Reading a nanobody interface through its mutations

The target is the RNA polymerase alpha subunit C-terminal domain-containing protein from Pedobacter frigiditerrae.

Target sequence, possibly one domain of the protein: MEDYLIEDIKEFQVRTKNSLIMIGITHISNLACLSPRDLRFIYGIGKKGRKTILEFCLKNGIQLSEKDYYLDV

Starting nanobody, numbered sequentially like the target: QVQLQESGGGLVQAGGSLRLSCAASGSISYYFLWTWYRQAPGKQREWVATMFPRGRKMYASSVEGRFTLSRDNAKNTVYLQMNSLKPEDTAVYYCNLNPFGSQYWGQGTQVTVSS

All structures and binding outcomes here are computational predictions, and none has been measured.

The first candidate is T35A+R54S. The binder's T35, in CDR1, only grazes target M22 and I23. Its R54, in CDR2, forms a salt bridge with target D68, hydrogen-bonds to the Y69 backbone and packs against Y69 and Y70, but also lies near the positively charged R37. What happens when both side chains shrink?

Prediction: The candidate ranks better and becomes the running best. A35 has no lasting target contact, while S54 hydrogen-bonds to target D38. Relief from repulsion with R37 may outweigh the lost salt bridge, though the two mutations cannot be credited separately.

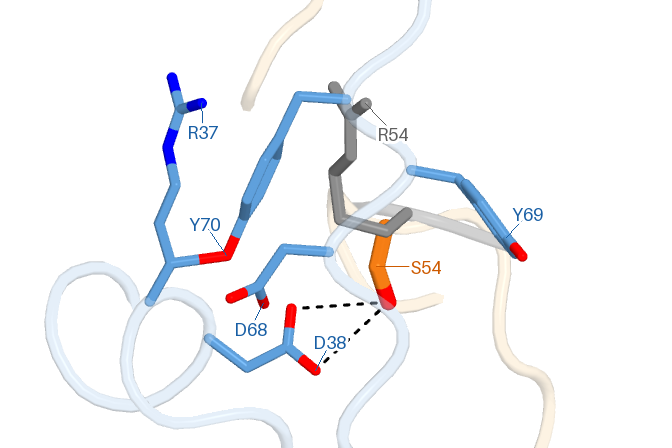
R54S near target R37, D38, D68, Y69 and Y70, with the old side chain gray, the new one orange and target residues blue. Here and below, any dashes link polar atoms that lie close in one sampled model; the discussion ignores those that don't recur across predictions.

In CDR1, the binder's Y31 rests against target F41. How does Y31D fare, exchanging an aromatic ring for a short acid?

Prediction: The modelled interface improves, and the mutation is kept. D31 still packs on F41 and forms a salt bridge with target R37, the likely source of the gain. Elsewhere, binder F100 gains contact with target R40, while binder N98 loses its packing on Y43.

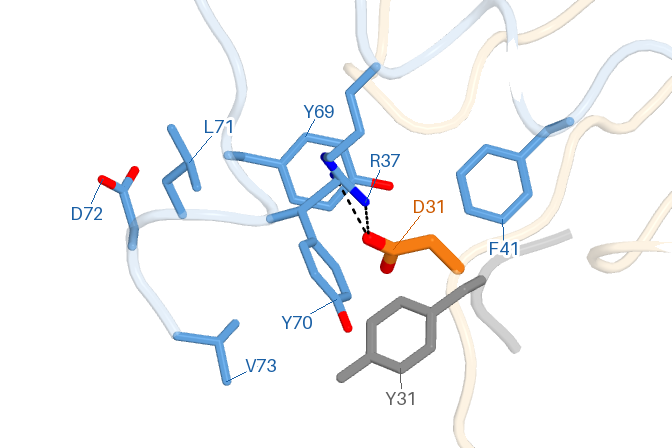
Y31D with target R37, F41 and the stretch from Y69 to V73.

The binder's F52, in CDR2, nestles among target I23, I25, L34 and D38. Nearby, its R56 touches target C33 and hydrogen-bonds to S65. What follows from F52Y+R56Q, which adds a hydroxyl and removes a charge?

Prediction: The candidate ranks far worse and is dropped. The model cannot place it confidently, so its contacts are unknown. A hydroxyl might fit poorly in the largely nonpolar surroundings of position 52, but either mutation could be responsible.

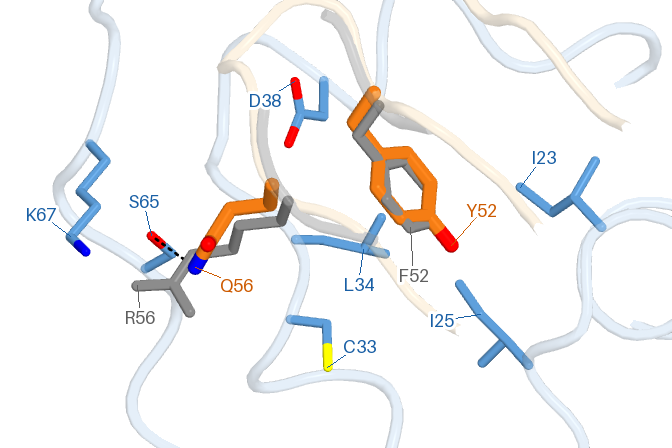
F52Y+R56Q with target I23, I25, C33, L34, D38, S65 and K67.

In CDR3, the binder's F100 lies against target R40 and F41. What does the smaller but still hydrophobic side chain of F100L do here?

Prediction: This candidate is expected to be a stronger binder and takes over as the running best. L100 touches the same residues, so the contacts alone do not explain the gain. Leucine may simply fit this surface more comfortably.

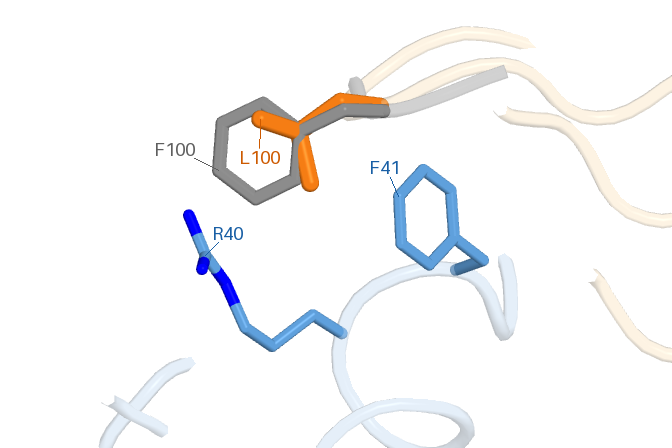
F100L beside target R40 and F41.

The binder's D31 pairs with target R37 and packs on F41. How does D31S, still small and polar but uncharged, compare?

Prediction: The modelled interface deteriorates, so aspartate stays. S31 has no salt bridge and only brushes F41. Since aspartate outranks both tyrosine and serine, a negative charge facing R37 appears to be what this position rewards.

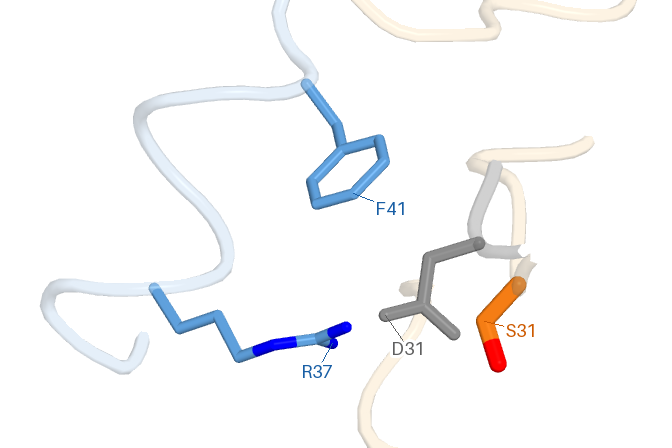
D31S beside target R37 and F41.

The binder's R56 contacts target C33 and hydrogen-bonds to S65. What is the effect of R56K, which keeps the charge on a different side chain?

Prediction: The ranking is about the same, and the running best is unchanged. K56 lacks the hydrogen bond and makes only light contact with C33, suggesting that arginine's interactions here contribute little.

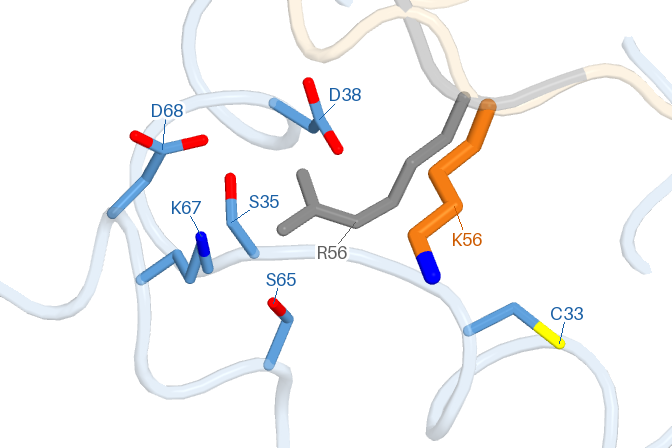
R56K with target C33, S35, D38, S65, K67 and D68.

The binder's F32, in CDR1, has only a glancing contact with target F41. Does it matter if F32I replaces its ring with a branched side chain?

Prediction: The candidate is less likely to bind, by the model, and is set aside. I32 touches F41 just as lightly, so target contacts offer no explanation. The phenylalanine may help support the shape of the binder's own loop.

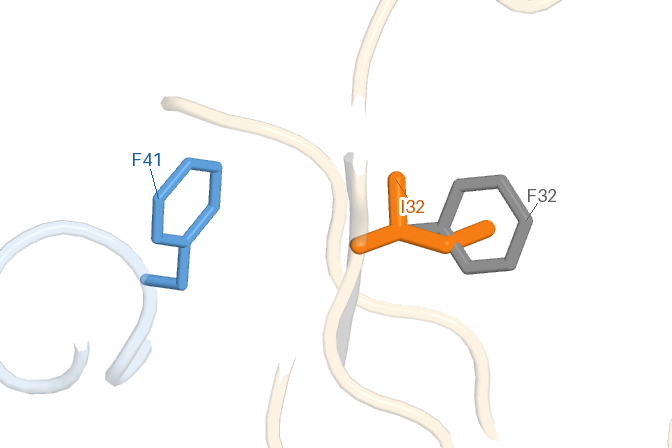
F32I near target F41.

In CDR3, the binder's N98 just reaches target F41 and Y43. What comes of N98Q, which lengthens the side chain by one carbon?

Prediction: The mutation is predicted to stabilize the complex and joins the running best. Q98 packs against Y43 and hydrogen-bonds to its backbone. The added length probably brings the amide within reach of that partner.

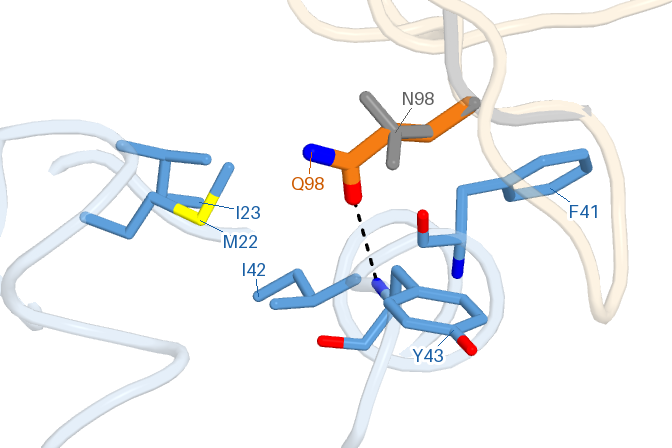
N98Q with target M22, I23, F41, I42 and Y43.

The binder's P53, in CDR2, packs against target F41, and its G101, in CDR3, skims target Y43. How does P53K+G101F do, with a larger residue in each loop?

Prediction: It ranks far worse and is not kept. K53 packs on R37, D38 and F41, and its backbone hydrogen-bonds to D38, but it places a positive charge near R37. F101 still hardly meets Y43. Repulsion is a plausible cause, although replacing either proline or glycine can also disturb a loop.

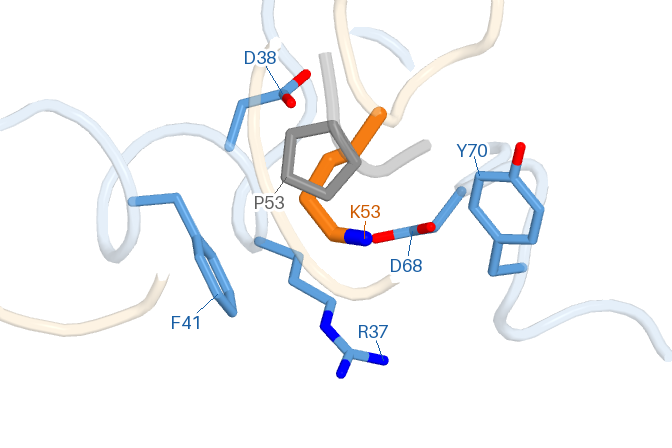
P53K with target R37, D38, F41, D68 and Y70.

At the end of CDR2, the binder's M58 lies against target N30 and C33. What changes with M58I, a shorter, branched hydrophobic residue?

Prediction: The candidate is expected to bind about as well as the running best, which stays in place. I58 keeps C33 and trades N30 for target G24, apparently an even exchange.

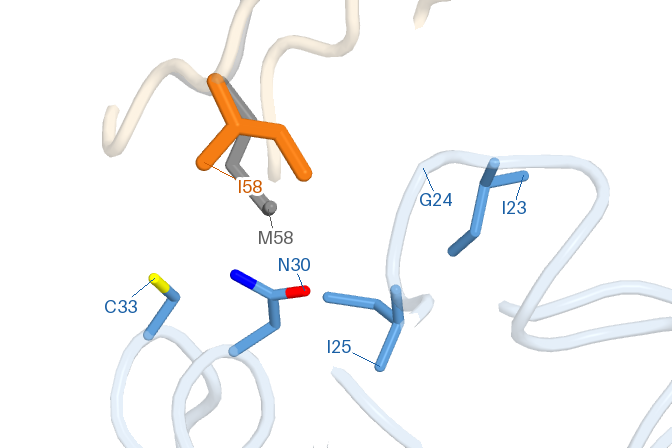
M58I with target I23, G24, I25, N30 and C33.

The binder's L33, in CDR1, packs on target I23, while G101 remains at the fringe of target Y43. What is the result of L33F+G101S, which enlarges both?

Prediction: The modelled interface deteriorates sharply, and both mutations are discarded. F33 reaches I23, D38, F41 and I42, while S101 scarcely touches Y43. Binder T50 gains packing on I23 and F52 shifts from I23 to C33, but binder W47 and Q98 lose their hydrogen bonds to the target backbone. The larger ring may push its neighbours out of place, though G101S could also contribute.

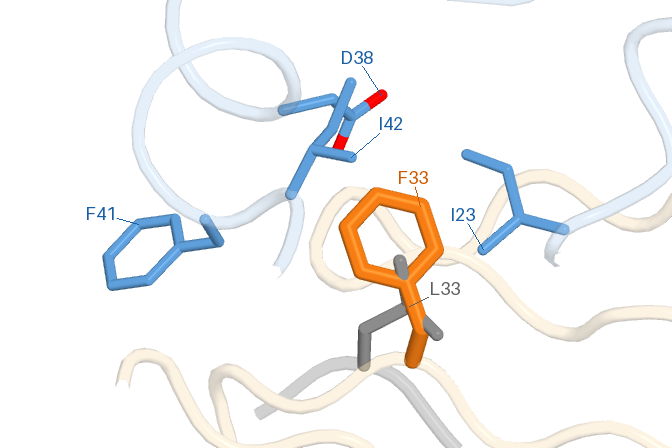
L33F with target I23, D38, F41 and I42.

The binder's P53 still sits against target F41. What does P53K do on its own, with G101 left intact?

Prediction: The candidate is expected to be a much weaker binder, so proline stays. K53 packs on R37 and F41, and its backbone hydrogen-bonds to D38 and the Y69 backbone, but its charge again lies close to R37. Binder L33 loses contact with I23, and S54 loses its hydrogen bond to D38. This mutation alone is enough for a large setback, probably through repulsion, loss of proline's rigidity, or both.

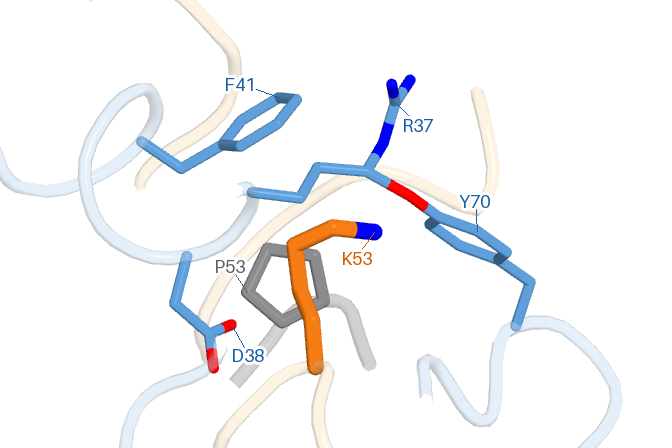
P53K with target R37, D38, F41 and Y70.

In CDR2, binder R56 touches target C33 and hydrogen-bonds to S65, while M58 touches N30 and C33. How does R56Y+M58I compare with the running best?

Prediction: The pair ranks better and is carried forward. Y56 packs on C33 and L34, and I58 on N30. Binder T50 gains packing on I23 and F52 on I42, while W105 loses contact with M22. Because M58I alone made little difference, tyrosine is the likelier contributor, perhaps by covering the nonpolar C33 and L34 better than arginine or lysine.

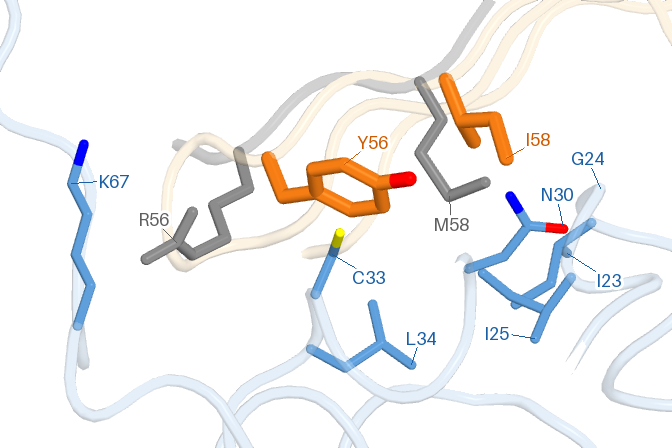
R56Y+M58I with target I23, G24, I25, N30, C33, L34 and K67.

The binder's T50, in CDR2, packs against target I23 and hydrogen-bonds to its backbone, whereas binder K57 only grazes target Y70. What happens with T50I+K57E, which removes a hydroxyl and reverses a charge?

Prediction: The pair is predicted to destabilize the complex greatly and is dropped. I50 still packs on I23 but cannot form threonine's hydrogen bond, and E57 finds no stable target partner. Binder L33 also loses I23 and I42, and binder Y37 loses its hydrogen bond to the M22 backbone. The missing hydroxyl may unsettle this whole patch, but K57E cannot be ruled out.

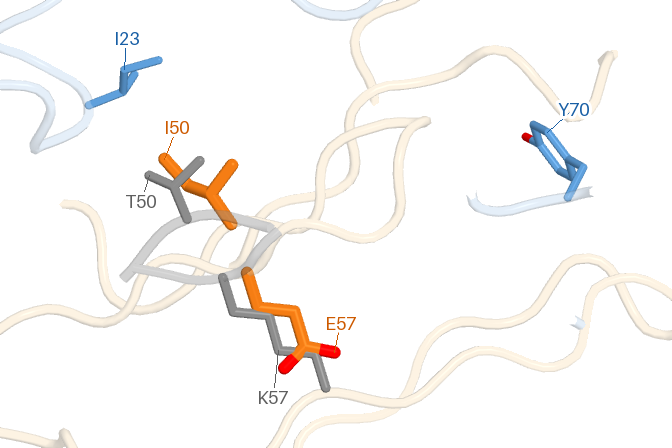
T50I+K57E with target I23 and Y70.

With T50 still bonded to the backbone of target I23, the binder's S54 hydrogen-bonds to target D38 through both side chain and backbone, and touches K67. How do the large ring and the acid of T50W+S54D fare?

Prediction: The candidate is far less likely to bind, by the model, and the running best stands. No reliable binding arrangement emerges, so any explanation is tentative. Tryptophan lacks the hydroxyl and may crowd I23, while aspartate could repel D38.

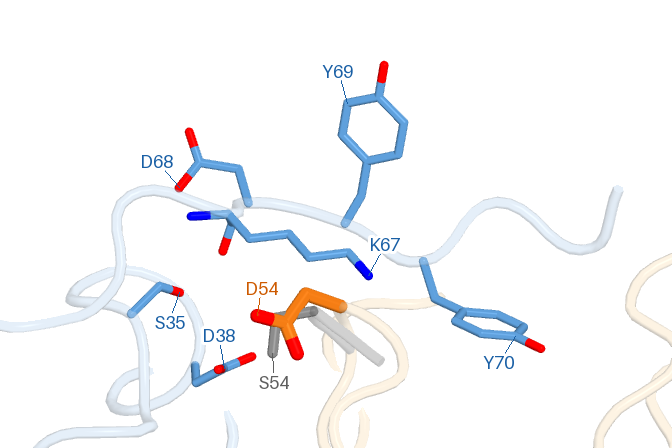
S54D, laid onto the earlier design's pose, with target S35, D38, K67, D68, Y69 and Y70.

The binder's L33 now packs against target I23, F41 and I42, and its S102, in CDR3, lightly touches target Y43. What does L33P+S102R bring?

Prediction: It ranks far worse, and neither mutation is kept. P33 retains only F41, and R102 stays marginal to Y43. Binder L100 loses contact with R40, while W105 regains M22. Proline may leave a hydrophobic gap or distort the backbone, although its effect is not separated from that of S102R.

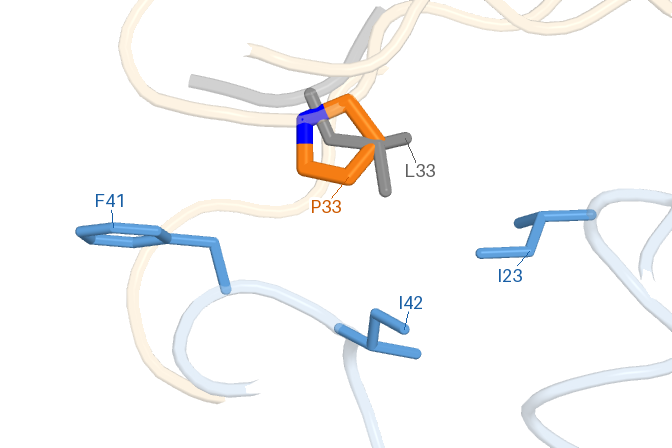
L33P with target I23, F41 and I42.

The best design overall carries Y31D+T35A+R54S+R56Y+M58I+N98Q+F100L. It ranks far better than the starting nanobody, and its interface is predicted with confidence.

Final sequence: QVQLQESGGGLVQAGGSLRLSCAASGSISYDFLWAWYRQAPGKQREWVATMFPSGYKIYASSVEGRFTLSRDNAKNTVYLQMNSLKPEDTAVYYCNLQPLGSQYWGQGTQVTVSS

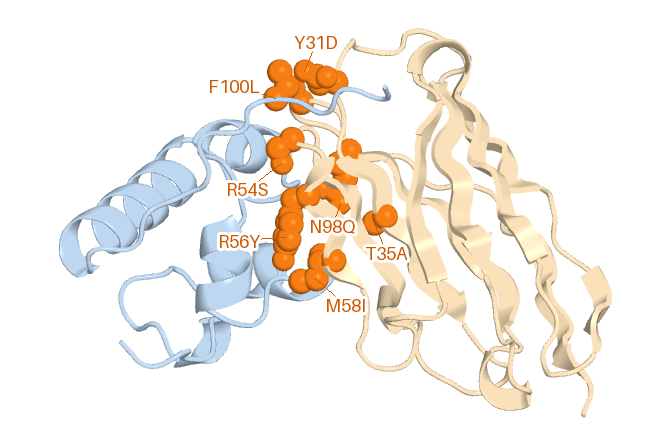
The final complex, with the target pale blue, the binder pale orange and side chains that differ from the start shown as orange spheres.

For this target, the predictions favor a fitted hydrophobic centre, with binder L33 and F52 covering target I23 and I42, and binder P53 and L100 against target F41. Binder Y56 extends that cover to target C33 and L34, while position 58 accepts methionine or isoleucine. Polar side chains anchor this centre to the target backbone: framework Y37 to M22, framework W47 and CDR2 T50 to I23, and a glutamine at 98 to Y43. Near target R37 and D38, the model prefers an acid at binder position 31 and a small, neutral hydrogen-bonding residue at 54.

The predictions argue against lysine at binder position 53, close to target R37, against losing the acid at 31, and against replacing binder F32 with isoleucine despite its slight target contact. Substitutions at L33, T50 and F52 also call for caution: each came in a candidate that ranked far worse, though always alongside a second mutation.